Nanobody substitutions against phage tail assembly chaperone G

Target, from Bacillales: MANLKRNMIELVKDVKEGEIVTEKYLTPVFVPLKVVYEAVDLMGELNQLGKATEEGQEIDEKEIIYKMLEFTVKLYKGAFTKEQLEDGLHGPDAITTLQDQIIFIAQGKQTNATKEYLAKKN

Starting nanobody, numbered sequentially: QVQLQESGGGLVQAGGSLRLSCAASGHADSIYITGWFRQAPGKEREFVGAIDLRLDGTSYADSVKDRFTISRDNAKNTVYLEMNNLKPEDTAVYYCAAPVQAVLRLNREENYDYWGQGTQVTVSS

The site combines helical target residues, including L46, N47, E61, I65, I95, T96, D100 and I103, with loop residues K51 and I59. The binder meets it mainly through CDR2 and CDR3. All structures and substitution effects here are computed, not measured. Each candidate modifies the incumbent, the best design so far.

1. Together, R54Y and L55W in CDR2 and R105N in CDR3 are predicted to strongly disfavor binding. The arginines formed salt bridges with target D100 and E61, and L55 lay against target L46 and I103. The candidate has no reliable placement, and lost charge cannot be separated from added bulk.

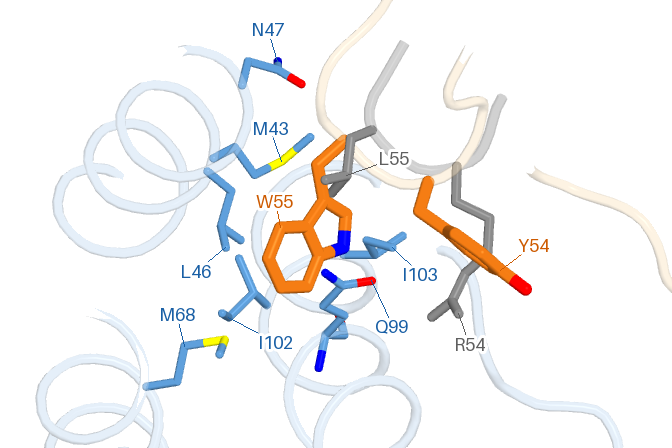
R54Y and L55W on the earlier pose near target L46, N47 and I103, with old side chains gray, new ones orange and target residues blue. Dashes in these pictures mark polar contacts in a single prediction; only those that persist from model to model count as bonds in the text.

2. The CDR3 variant L104W is predicted to bind far worse. The leucine nestles among target L49, E61, I64, I65 and I95, a mostly hydrophobic pocket. No dependable pose emerges with tryptophan, whose rigid rings may not fit.

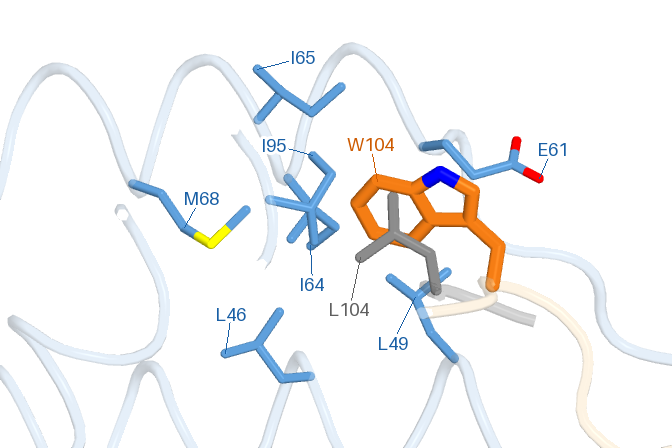
L104W with target L49, I65 and I95.

3. With R54L, L55Y and L106T, the modelled complex seems much more loosely bound. These remove the charge facing target D100, enlarge the side chain beside target L46 and shorten the one touching target G50. Docking is uncertain, and no substitution can be singled out.

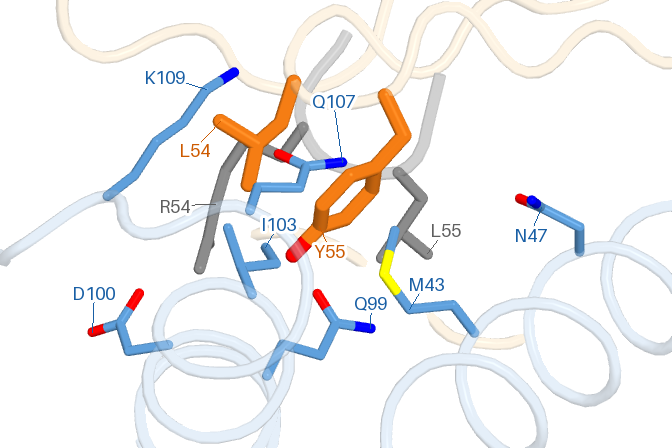
R54L and L55Y on the earlier pose near target N47, D100 and I103.

4. The predicted interaction suffers badly with L104R. No convincing pose remains, plausibly because burying a charge among target L49, I65 and I95 costs more than nearby E61 can repay.

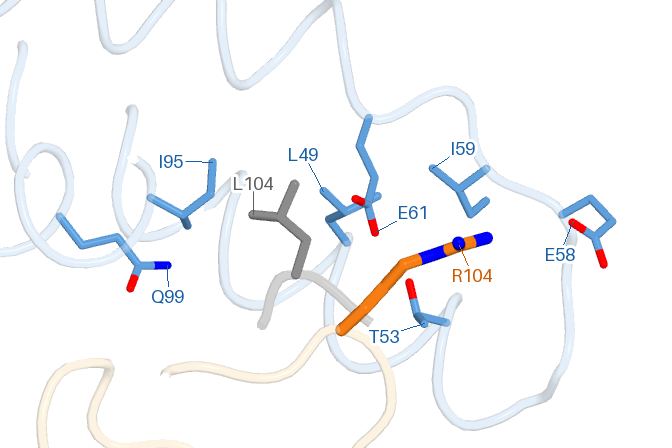
L104R with target L49, E61 and I95.

5. The R105F variant's predicted affinity stays about level with the incumbent's. Phenylalanine gives up the salt bridge to target E61 and the hydrogen bond to the target I59 backbone, but rests against target L49, T53, I59 and E61. That packing may offset these losses and those at binder S59 and L106. The incumbent stays.

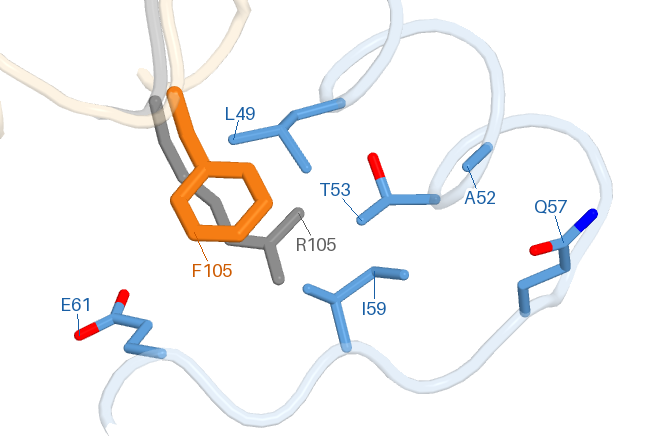
R105F with target L49, T53, I59 and E61.

6. L104Y is expected to lower affinity sharply. As with tryptophan, the binder finds no settled position, suggesting that the pocket around target I65 and I95 accommodates aromatic rings poorly.

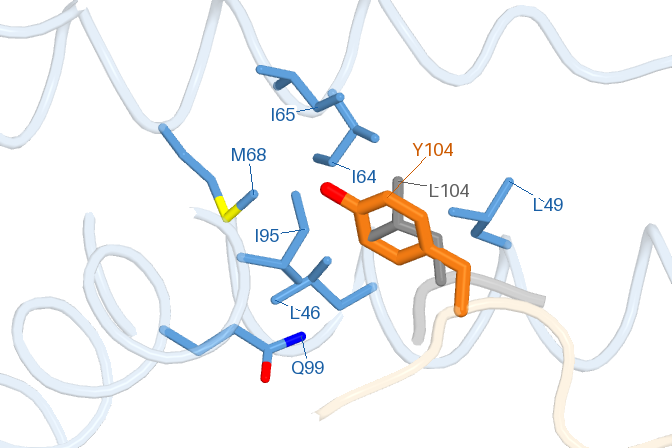
L104Y with target L49, I65 and I95.

7. L104M is predicted to favor binding. Methionine keeps the hydrophobic contacts, leaves target E61 and reaches target M68, probably helped by its flexible, unbranched chain. Hydrogen bonds involving backbone also appear from binder R54, T58 and R105 to target Q107, K51 and L49, respectively. This becomes the incumbent.

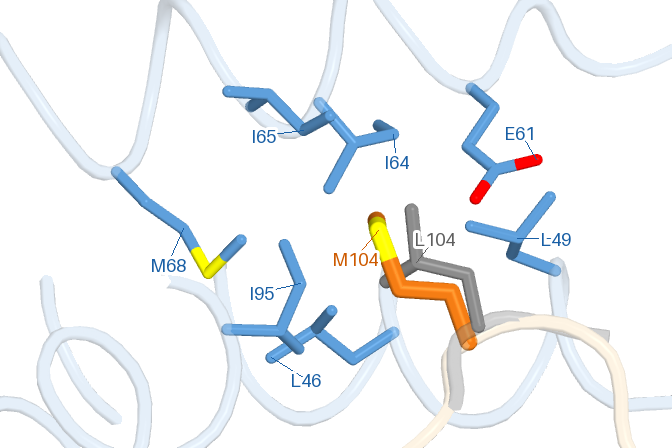
L104M with target I64, I65, M68 and I95.

8. For L55M, the prediction is much weaker binding. Methionine still touches target M43, L46 and I103 and adds Q99, but the backbone hydrogen bond to target N47 disappears, as do bonds from binder R54, T58 and S59. Leucine's branched shape may hold CDR2 in register.

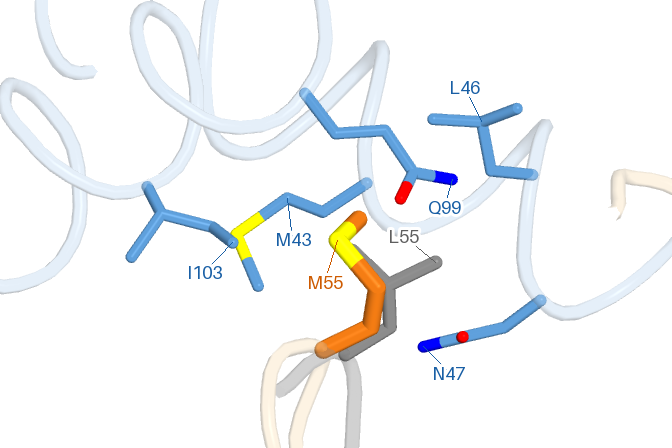
L55M with target M43, L46, N47 and I103.

9. With R54Q, P99A and M104L, the modelled complex seems more tightly bound. Q54 gives up the salt bridge to target D100, keeps its contacts with target I103 and Q107, and hydrogen-bonds to target K109. Binder position 99 makes no lasting contact either way, and the restored L104 trades target I64 and M68 for E61. Binder Y32 now engages target T96 and D100. Credit cannot be divided, and all three substitutions carry forward.

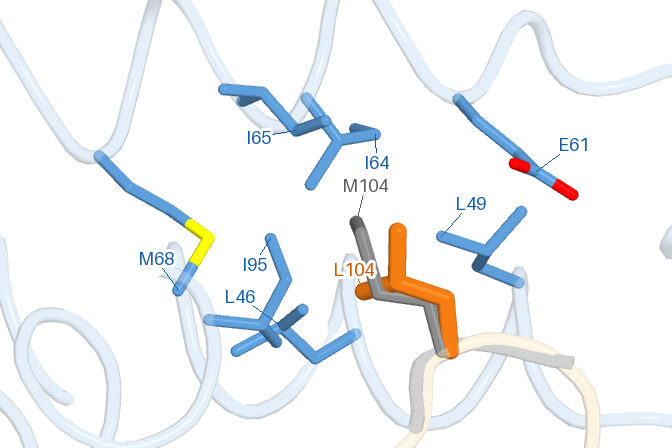
M104L with target L49, E61, I65 and I95.

10. The predicted interaction benefits from V103A in CDR3. Neither side chain steadily touches the target, so the effect is presumably indirect, perhaps through loop shape. Binder Q54 exchanges its hydrogen bond to target K109 for bonds to Q99 and D100, and binder Y32 settles against target D100. This becomes the incumbent.

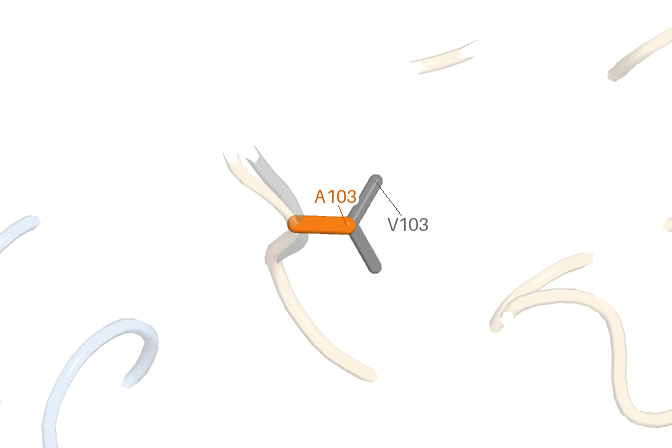
V103A, with no target residue close enough to draw.

11. The R105Q variant's predicted affinity sinks below the incumbent's. Glutamine hydrogen-bonds to target E61, but loses the salt bridge, the packing against target L49 and the bonds to the L49 and I59 backbone. Binder F47, T58 and S59 also lose contacts with target K51 and A52, suggesting that position 105 helps steady this loop.

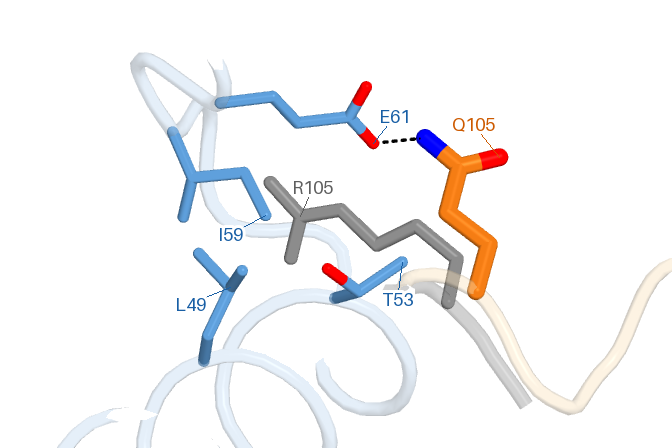
R105Q with target L49, I59 and E61.

12. Q101L in CDR3 is expected to lower affinity greatly. Glutamine hydrogen-bonds to target D93, which a leucine side chain cannot do. The pose becomes unreliable, perhaps because that carboxylate needs a polar partner.

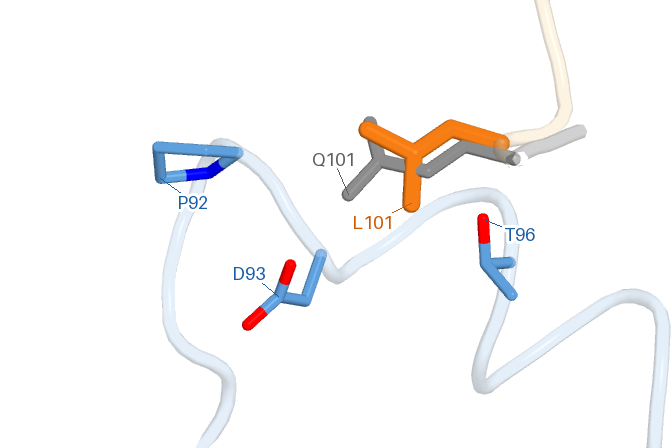
Q101L on the earlier pose near target P92, D93 and T96.

13. D52E, L104G and R105H together are predicted to disfavor binding heavily. Binder D52 only grazed target Q99, whereas L104 filled the hydrophobic pocket and R105 paired with target E61. No trustworthy complex forms. An emptied pocket is a plausible cause, though not an isolated one.

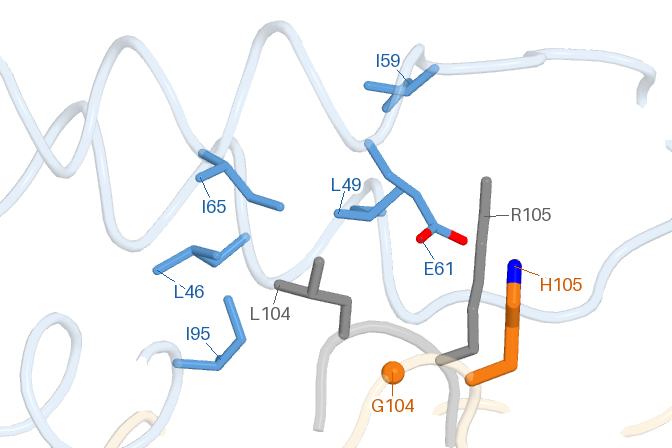
L104G and R105H on the earlier pose near target L49, E61 and I95.

14. The R105Y variant is predicted to bind far worse. Tyrosine touches target T53 and hydrogen-bonds to E61, but loses target L49 and I59. The binder contacts with target K51 and A52 lost in candidate 11 go again, and new bonds from binder Y60 and K65 to target E54 do not compensate. Phenylalanine, tolerated in an earlier background, kept L49, so that packing may matter more than charge alone.

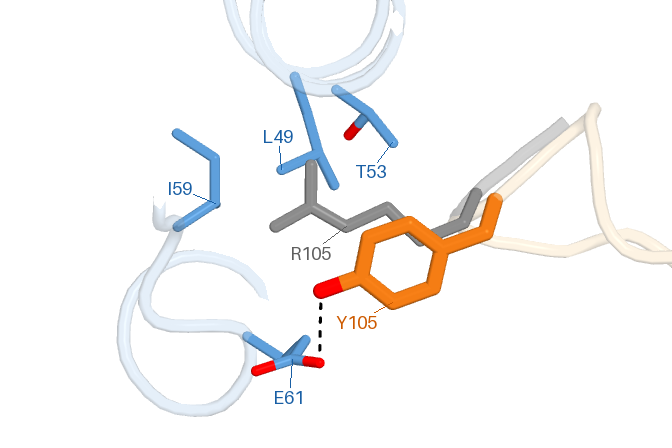
R105Y with target L49, T53 and E61.

15. With D52H, L55W and A102L, the modelled complex seems far looser. All three add bulk: D52 skimmed target Q99, L55 fitted against target M43, L46, N47 and Q99, and A102 sat close to target I95, T96 and Q99. Crowding could explain the unresolved pose, but individual effects are unknown.

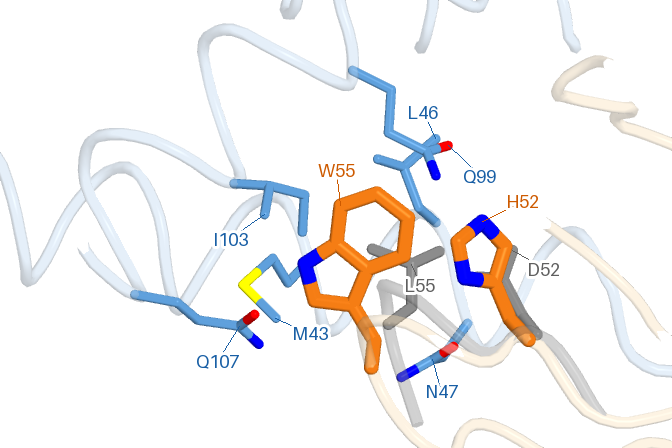
D52H and L55W on the earlier pose near target M43, N47 and Q99.

16. The predicted interaction suffers severely with Y32D, G57E and R105Y. In CDR1, an acid replaces the tyrosine bonded to target D100, inviting repulsion, while another replaces the glycine skirting target N47. No credible pose results. R105Y was already costly alone, so the acids' share is unclear.

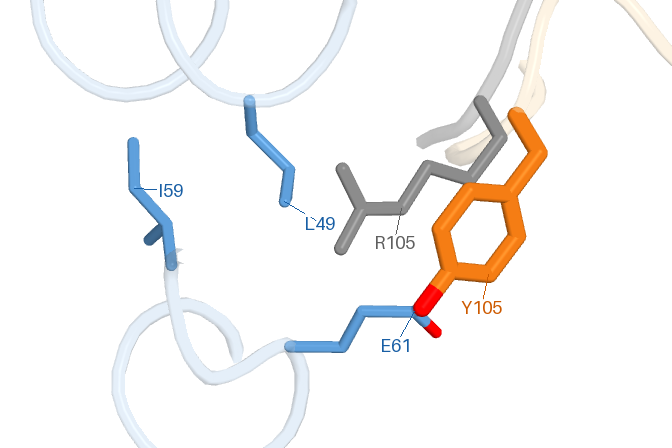
R105Y on the earlier pose near target L49, I59 and E61.

17. The Q101V variant's predicted affinity falls far below the incumbent's. Like leucine, valine offers target D93 no side-chain hydrogen bond, and placement is again uncertain. Since the smaller residue also fares badly, lost polarity is a likelier cause than bulk.

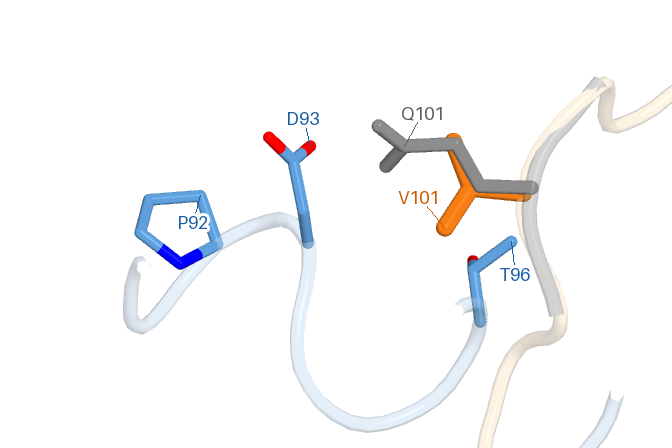
Q101V on the earlier pose near target D93 and T96.

18. S59M in CDR2 is expected to lower affinity. Serine hydrogen-bonds to the backbone of target G50 and A52 and lies against K51, whereas methionine touches only target E54. Binder F47 also loses target A52, and binder R105 loses target L49. A small hydroxyl appears to suit this stretch of backbone better.

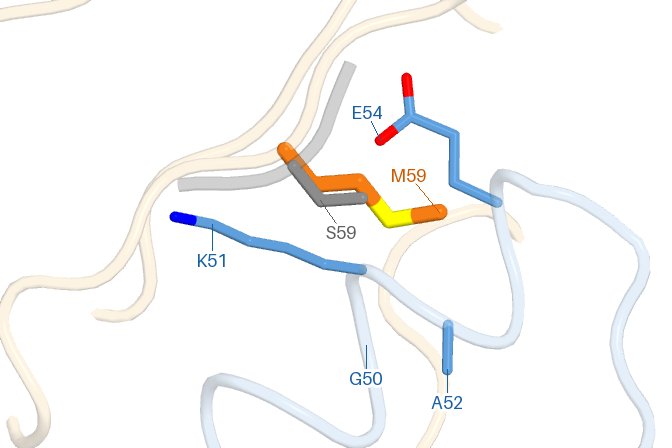
S59M with target G50, K51, A52 and E54.

The best design is candidate 10, which differs from the start by R54Q, P99A and V103A. It has a confidently modelled interface and is predicted to bind far better than the starting nanobody.

Final sequence: QVQLQESGGGLVQAGGSLRLSCAASGHADSIYITGWFRQAPGKEREFVGAIDLQLDGTSYADSVKDRFTISRDNAKNTVYLEMNNLKPEDTAVYYCAAAVQAALRLNREENYDYWGQGTQVTVSS

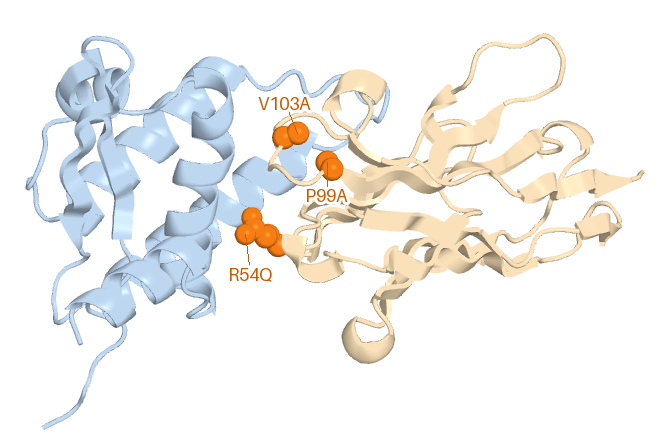
The final complex, target pale blue and binder pale orange, with side chains that differ from the start as orange spheres.

Against this target, the predictions favor flexible or aliphatic hydrophobic side chains, methionine or leucine, at binder position 104, among target L49, I65 and I95, and leucine at 55, against target M43 and L46. Around these they favor glutamine at 101 for target D93, serine at 59 for the target G50 and A52 backbone, and a residue at 105 that covers target L49, with arginine also pairing with E61.

Alanine is favored over valine at binder position 103. The best design also has Y32 and Q54 bonded to target D100 and a small A102 against target T96, though none of these was tested alone. The predictions argue against aromatic rings or arginine at 104, methionine at 55 or 59, aliphatic residues at 101, and glutamine or tyrosine at 105.